Scientist: The target is a HicB family antitoxin from a type II toxin-antitoxin system of Blautia, with this sequence: MNYSVILKYSSTDQCYIISVPDLPGCMADGNTPNEAYENIKTVIEEYIEAAHMEDRKIPEPSFGNEL

The starting nanobody, numbered sequentially along its chain, is: QVQLVESGGGLVQPRGSLRLSCAASGFSFSVRRMSWYRQAPGKEREMVSTISHKGGNTNYSDSVKGRFTISRDNAKNTVYLHMNSLKPEDTAVYYCNALGMYPAPWGQGTQVTVSS

Computed backbone of the complex, before any changes:
């Protein structure tokens, strides 16, 4: 997995939310940071698979490269 | 192929009850937060309820709190919405959705009509 992720706690949903800035809409949740990370790995794989099936291009990893 | 299929809608009298189902396929249902939305004629689609991937955390819009209950069965890849004390204002097409899907995999929805 080559994409950067952002992990945050959502008080509204009372869980951790993890998102992939370079992949619009690619998100998961978890009750712990580790659970959120395990879930996002599956979500990323399926996000990429769906894009390939629809012949959509996948953005390259670029978030945070200027740090 | 990602698919969400809503069912269980119908015509009911006020104060009646319905149970909606959303059957999911083509993705890892058990790792995803699921949501119900609704869209009344001439209005924007609005969130009704959400449920965490294991079912332990639920949220509801103020308009449905205390009347609707979201639940899920990860063995059946299905999310439910139990609707009680239905009002004419609940008349809408109901849709489920899965977090992390792009574009969002909206199905055709299921119509709920509460007679006045």
């Amino acid at each position: 997995m080559n994409y950067s992720v952002i992990l945050k706690y959502s008080s509204t949903d009372q869980c951790y939310i993890i998102s992939v800035p370079d992949l619009p809409g690619c998100m998961a949740d978890g009750n712990t940071p580790n659970e959120a990370y395990e879930n996002i790995k599956t979500v990323i794989e399926e996000y990429i698979e769906a894009a390939h099936m629809e012949d959509r291009k996948i953005p390259e990893p670029s978030f945070g490269n200027e740090l | 192929q990602v698919q969400l299929v809503e069912s269980g809608g119908g015509l009911v009298q006020p104060r009646g009850s319905l149970r909606l189902s959303c059957a999911a396929s083509g993705f890892s249902f058990s790792v995803r937060r699921m949501s119900w939305y609704r869209q009344a004629p001439g209005k924007e689609r609005e969130m009704v309820s959400t449920i965490s991937h294991k079912g332990g955390n639920t949220n509801y819009s103020d308009s449905v709190k205390g009347r609707f209950t979201i639940s899920r069965d990860n063995a059946k890849n299905t999310v439910y919405l139990h609707m009680n004390s239905l009002k004419p204002e609940d008349t809408a097409v109901y849709y489920c959705n899965a977090l992390g899907m792009y574009p969002a995999p909206w199905g055709q929805g299921t119509q709920v009509t509460v007679s006045s």

Colleague: All the structures and binding effects here are computed, not measured, and they may be mistaken.

Scientist: The first mutation is K54P, in the binder's CDR2, where the lysine forms a salt bridge with target E35. What happens?

Colleague: Predicted binding is about the same, so the starting sequence remains the working design. The proline only grazes target N31. The salt bridge goes at no clear cost, which suggests that it contributes little.

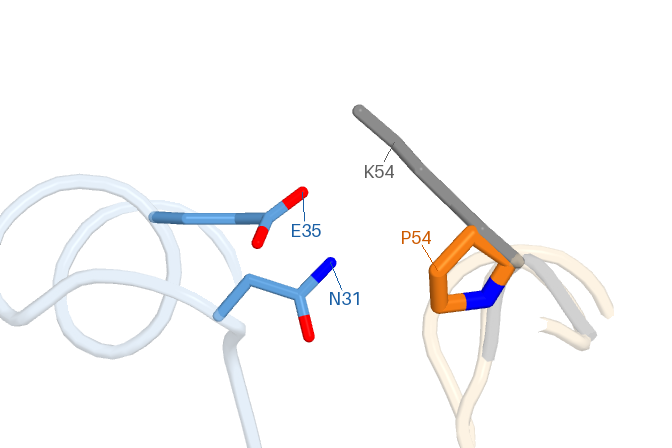
K54P is shown near target N31 and E35, with the old side chain gray, the new one orange and the target's residues blue. Dashes in these pictures mark polar contacts in a single prediction; a bond that most other predictions lack is treated as absent in the text.

Scientist: In CDR1, binder V31 rests against N39 and T42 on a target helix. How does V31M fare?

Colleague: It is strongly disfavored by the calculation, and valine stays. The variant has no reliable pose from which to read contacts. Perhaps the longer methionine cannot fit where a compact valine sits against the helix.

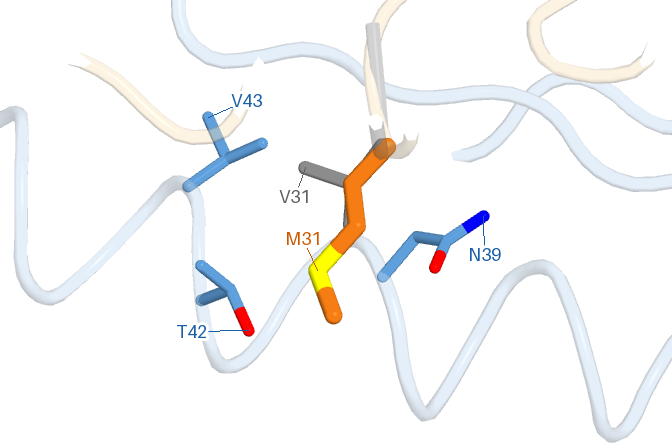
V31M is shown with target N39, T42 and V43.

Scientist: What about N59S? That CDR2 asparagine makes a hydrogen bond to target D13.

Colleague: The two are level by the score, so the working design keeps N59. Serine makes no lasting contact with the target, and binder R33 stops packing against target D13. Those interactions appear dispensable.

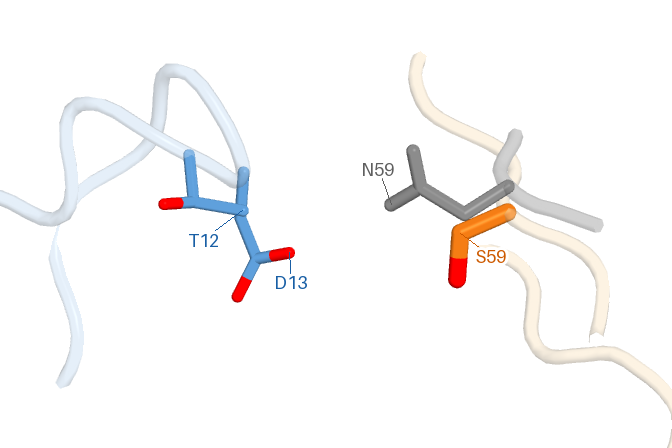
N59S appears beside target T12 and D13.

Scientist: Binder R33, in CDR1, lies against target D13 and forms salt bridges with it and with D29. What does R33E do?

Colleague: It gives a poorer predicted binder and is dropped. Its placement is uncertain, but a glutamate facing these aspartates would probably turn attraction into repulsion.

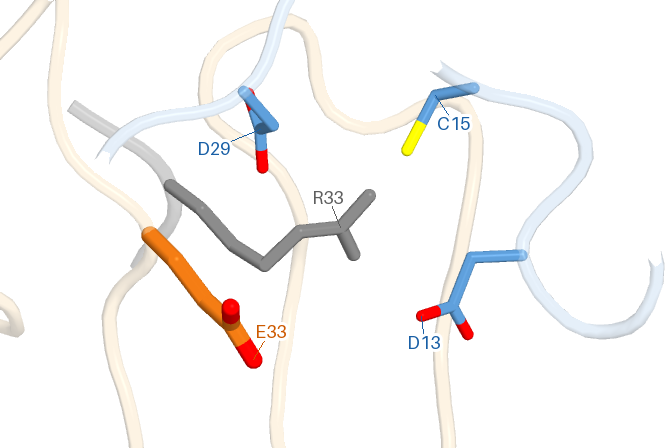
R33E is drawn with target D13, C15 and D29.

Scientist: In CDR3, Y102 packs against target Y47, and its backbone hydrogen-bonds to target R56. How does Y102L compare?

Colleague: The calculation has no real preference, and tyrosine stays. Leucine preserves both the packing and the backbone bond, though binder L99 loses touch with target A28. An aromatic ring seems unnecessary at this position.

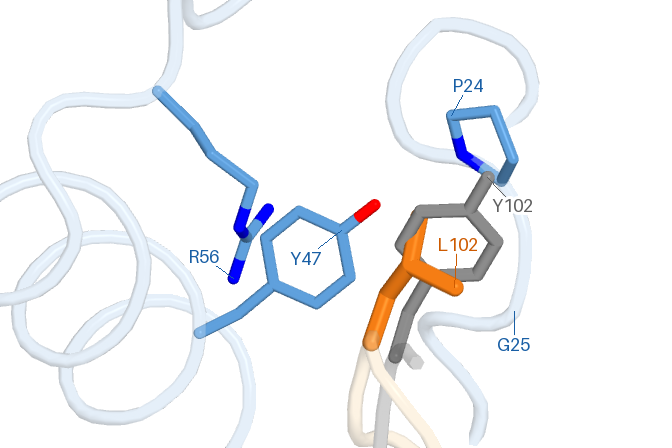
Y102L is shown among target P24, G25, Y47 and R56.

Scientist: R33N puts a neutral amide in place of the binder arginine that pairs with target D13 and D29. What is the result?

Colleague: This variant is predicted to bind far more weakly, so arginine is retained. No trustworthy pose emerges. Asparagine is short and uncharged, so the likely problem is loss of the salt bridges, which would hurt even without an opposing acid in their place.

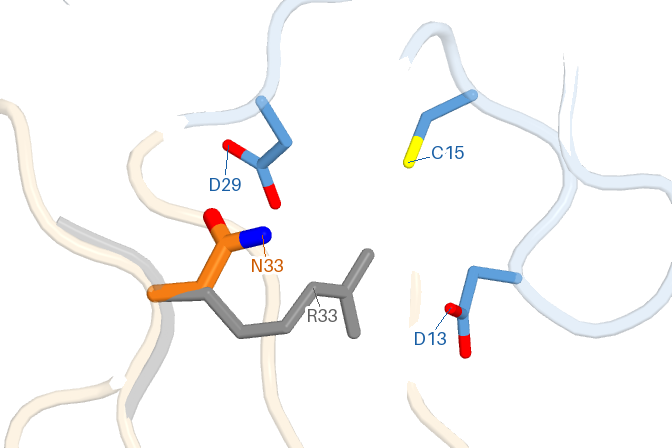
The R33N variant is laid onto the earlier design's pose, beside target D13, C15 and D29.

Scientist: H53, in CDR2, hydrogen-bonds to target D29, E35 and N39 and nestles against G30 and E35. What comes of H53L?

Colleague: It is inferior by the score and is not kept. The leucine's contacts cannot be assigned with confidence. Its side chain can neither donate nor accept hydrogen bonds, so it probably suits this polar patch less well than histidine does.

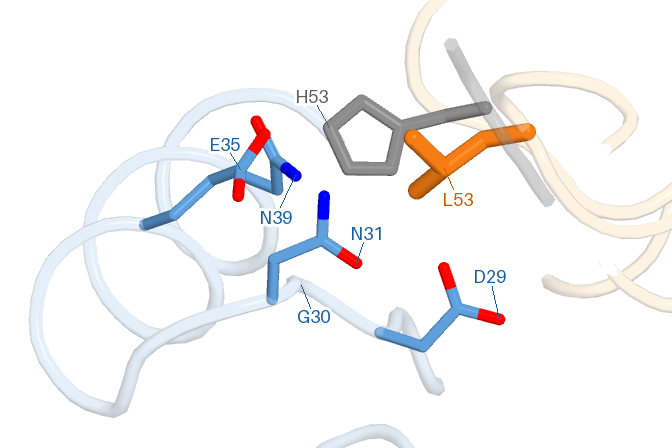
H53L is shown with target D29, G30, N31, E35 and N39.

Scientist: The next variant combines K54S in CDR2 with L99I in CDR3. The lysine pairs with target E35, and the leucine lies on M27 and A28 of a target strand. How do they do together?

Colleague: The pair is favored by the calculation, and both mutations enter the working design. S54 hydrogen-bonds to target N31, while I99 packs against target M27 but not A28.

Other binder residues adjust too. R33 trades packing on target D13 for packing on M27. H53 gains a backbone hydrogen bond and packing with target D29, while giving up its bond to N39. The benefit may come from a closer fit along the strand, but neither mutation can be credited alone.

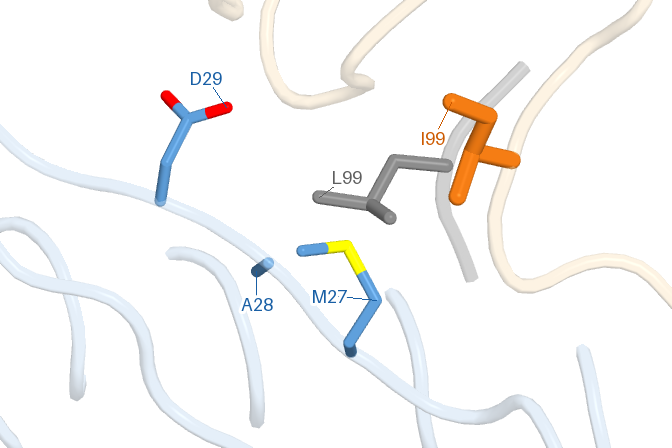
L99I is drawn beside target M27, A28 and D29.

Scientist: Binder S52, in CDR2, only brushes target D29. What does S52T change?

Colleague: Very little in predicted affinity, so serine remains. Threonine does pack against D29, and a backbone-to-backbone hydrogen bond appears between binder G100 and target G25. Meanwhile, binder N57 loses its packing on target C15. These changes may offset one another, or each may simply be minor.

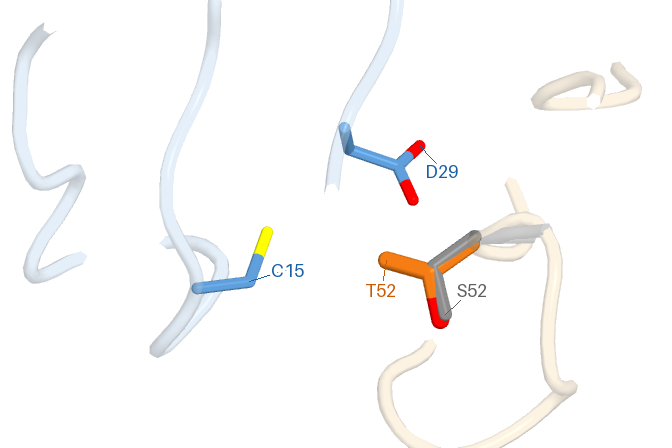
S52T appears with target C15 and D29.

Scientist: Now take R32L together with G100M. In CDR1, R32 leans on target V43 and forms a salt bridge with E46. In CDR3, G100 lightly touches target G25, C26, M27, V43 and Y47. What is predicted?

Colleague: The result is a much poorer predicted binder, and neither mutation is carried forward. There is no dependable pose. Leucine cannot form the salt bridge, and methionine may crowd the space around the glycine, but this variant cannot separate those effects.

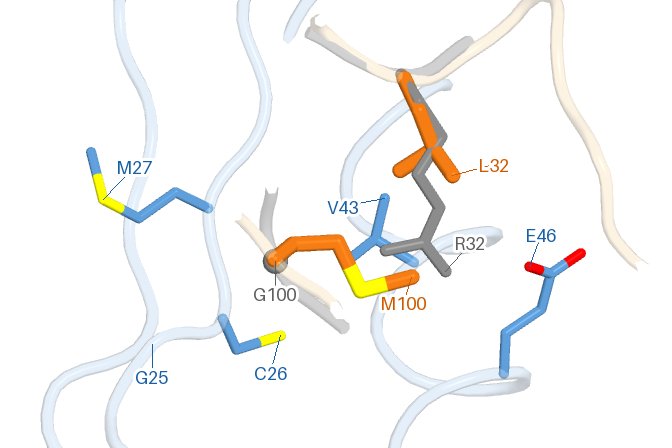
G100M and R32L are shown with target G25, C26, M27, V43 and E46.

Scientist: In the working design, CDR2's N57 hydrogen-bonds to the backbone of target D13 and Q14 and packs against D13 and C15. What about N57S?

Colleague: It is predicted to bind more tightly and becomes the working design. Serine keeps the hydrogen bond and packing with D13, but lets go of Q14 and C15. The contacts alone don't explain the gain, though a smaller side chain might sit more easily against this target loop.

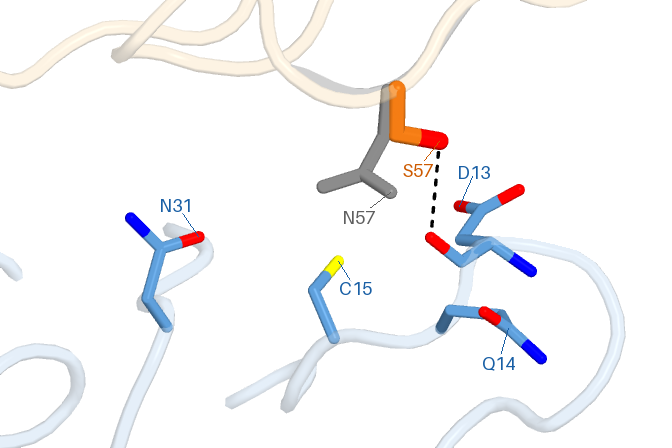
N57S is drawn with target D13, Q14, C15 and N31.

Scientist: Binder R33 now rests on target M27 as well as bridging to D13 and D29. How does R33K come out?

Colleague: The calculation disfavors it, so arginine stays. Lysine holds the salt bridge with D13, but loses the one with D29 and the packing on M27. Positive charge alone seems insufficient. Arginine's longer reach and broad guanidinium group probably let it span the aspartates.

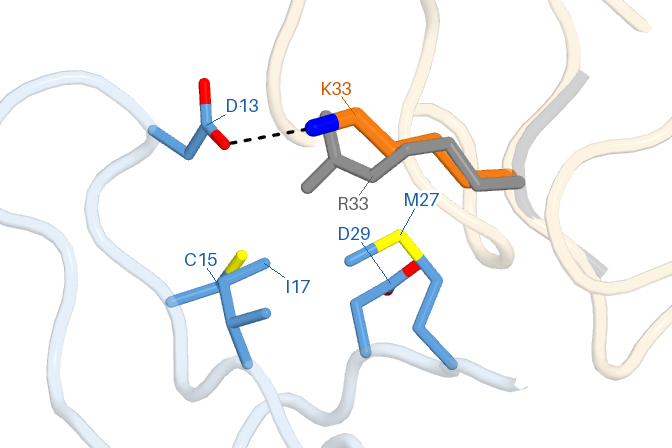
R33K is shown among target D13, C15, I17, M27 and D29.

Scientist: And R32Y, next door? That binder arginine has its packing on target V43 and its salt bridge with E46.

Colleague: This is a better predicted binder, and Y32 joins the working design. Tyrosine still lies against V43 and now hydrogen-bonds to E46. So the position does not appear to need a charge. A rigid ring may cover the valine better while carrying a polar tip to the glutamate.

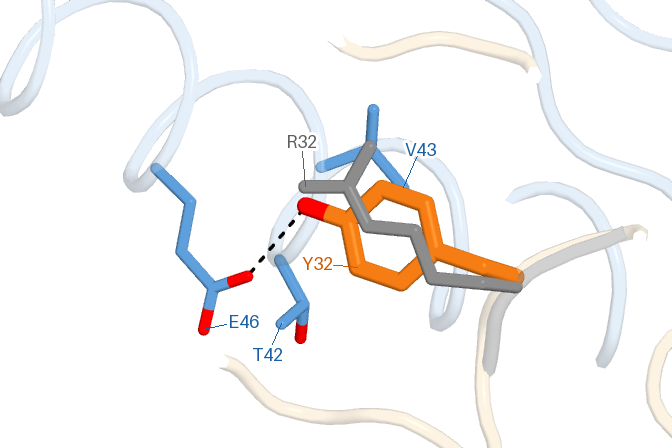
R32Y appears beside target T42, V43 and E46.

Scientist: Y32L then exchanges that tyrosine, with its contacts to target V43 and E46, for an aliphatic side chain. What follows?

Colleague: The variant is far inferior by the score, and tyrosine is kept. Leucine still packs against V43 but offers no hydrogen bond to E46, and binder R33 loses its packing on target D29. Arginine and tyrosine both engage E46, so a polar link to that glutamate is probably an important part of this position's role.

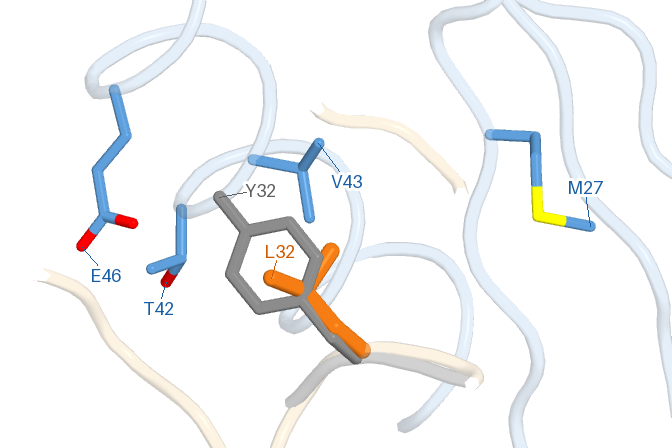
Y32L is drawn with target M27, T42, V43 and E46.

Scientist: Binder Y102 now packs against target Y47 and R56, with its backbone still bonded to R56. What does Y102V do?

Colleague: It is predicted to bind about as tightly, which leaves the working design unchanged. Valine lies against target G25 and Y47 and keeps the bond to R56. That bond uses the binder's main chain, which may explain why the side chain can vary.

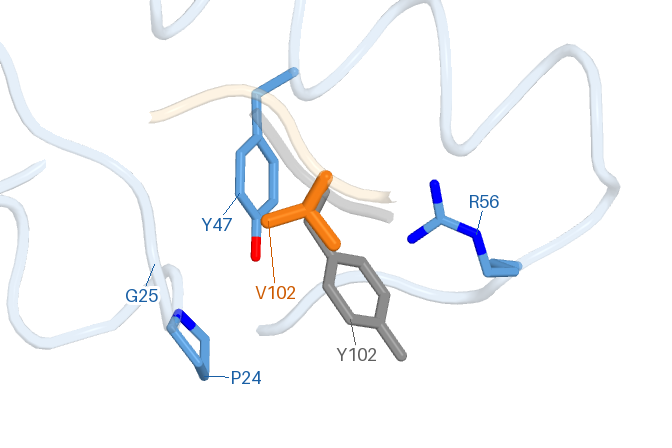
Y102V is shown with target P24, G25, Y47 and R56.

Scientist: The binder's F27, in CDR1, makes only glancing contact with target E46. How does F27N fare?

Colleague: Predicted binding is weaker, so phenylalanine remains. Asparagine has no stable contact with the target, and neighboring binder S28 loses its backbone hydrogen bond to E46. The phenylalanine may support the shape of CDR1, helping to position a neighbor while hardly meeting the target itself.

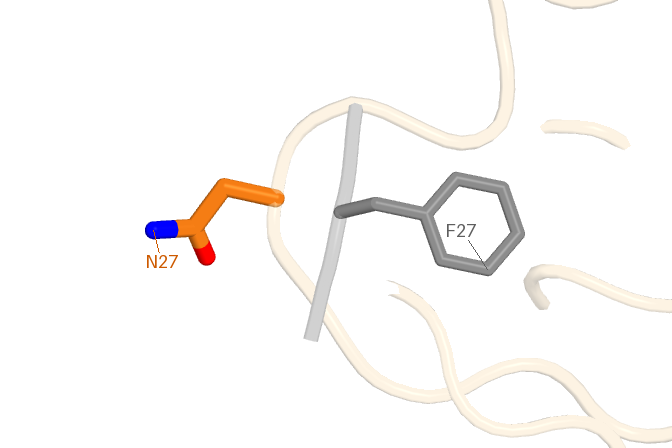
F27N is shown with the old binder laid onto the new pose and no target residue near enough to draw.

Scientist: Y102E puts an acid where the binder's tyrosine meets target Y47 and R56. What is its effect?

Colleague: It is neither favored nor disfavored by the calculation, and tyrosine stays. Glutamate packs against Y47 and maintains the backbone bond to R56, but shows no salt bridge with that arginine. As with leucine and valine, the identity of the side chain seems to matter little.

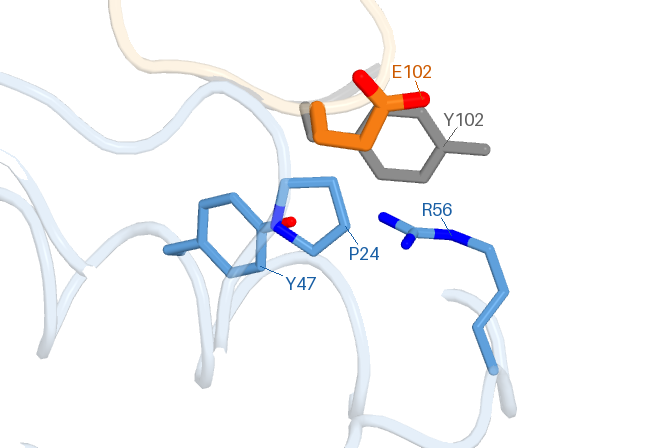
Y102E appears beside target P24, Y47 and R56.

Scientist: What about N59P, at the CDR2 asparagine that hydrogen-bonds to target D13?

Colleague: It is an equivalent predicted binder, so the asparagine is left in place. Proline just skims D13, and binder R33 no longer packs against target D29. This agrees with the serine variant in suggesting that the hydrogen bond from position 59 adds little.

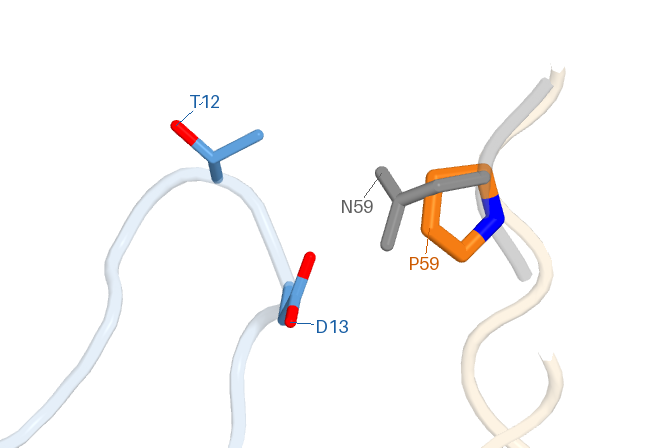
N59P is drawn with target T12 and D13.

Scientist: Another variant pairs R33Y with G100V. Binder R33 forms salt bridges with target D13 and D29 and packs against M27 and D29. Binder G100 is in faint contact with target G25, C26, M27, V43 and Y47. How does it compare?

Colleague: The calculation disfavors it heavily, and both mutations are discarded. The binder cannot be placed with confidence. Tyrosine lacks arginine's charge, and valine adds bulk where there may be little room. The other substitutions at position 33 suggest that R33Y could be costly alone, so the effect of G100V is unresolved.

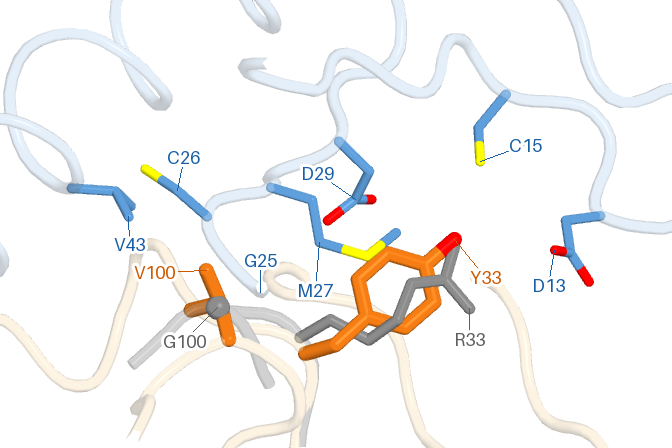
R33Y and G100V are shown with target D13, C15, G25, C26, M27, D29 and V43.

Scientist: Which design is best overall?

Colleague: The one carrying R32Y, K54S, N57S and L99I. It is predicted to bind far more tightly than the starting nanobody, and its interface is modelled with confidence. Its sequence is: QVQLVESGGGLVQPRGSLRLSCAASGFSFSVYRMSWYRQAPGKEREMVSTISHSGGSTNYSDSVKGRFTISRDNAKNTVYLHMNSLKPEDTAVYYCNAIGMYPAPWGQGTQVTVSS

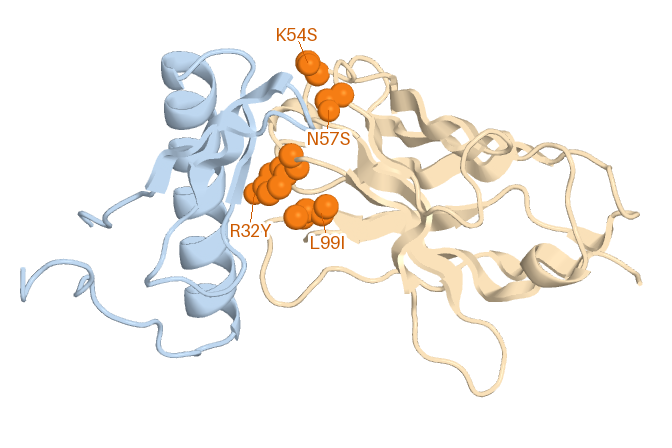
The whole final complex is shown with the target pale blue, the binder pale orange and the side chains that differ from the start as orange spheres.

Scientist: So what does this target want from a binder?

Colleague: The predictions favor well-placed polar partners for its acidic residues, with hydrophobic packing alongside. Binder position 33 prefers arginine, which spans target D13 and D29 and rests on M27. Position 53 prefers histidine to leucine, probably for its hydrogen bonds to target D29 and E35. Position 32 calls for a side chain that covers target V43 and also bonds to E46, and tyrosine is the best of those tried.

Around that core, they favor a compact valine at binder position 31 and phenylalanine at 27, which may help S28 engage target E46. Serine is preferred at binder position 57, and serine at 54 with isoleucine at 99 is favored as a pair. Positions 52, 59 and 102 tolerate the substitutions tried, with 102 always keeping its packing on target Y47 and its backbone bond to R56.

The changes to avoid in the binder, by these predictions, are replacing R33 (even with lysine), putting leucine at 32 or 53, lengthening V31 to methionine and exchanging F27 for asparagine. Glycine is the cautious choice at 100, although the evidence against larger residues there comes only from variants with a second mutation.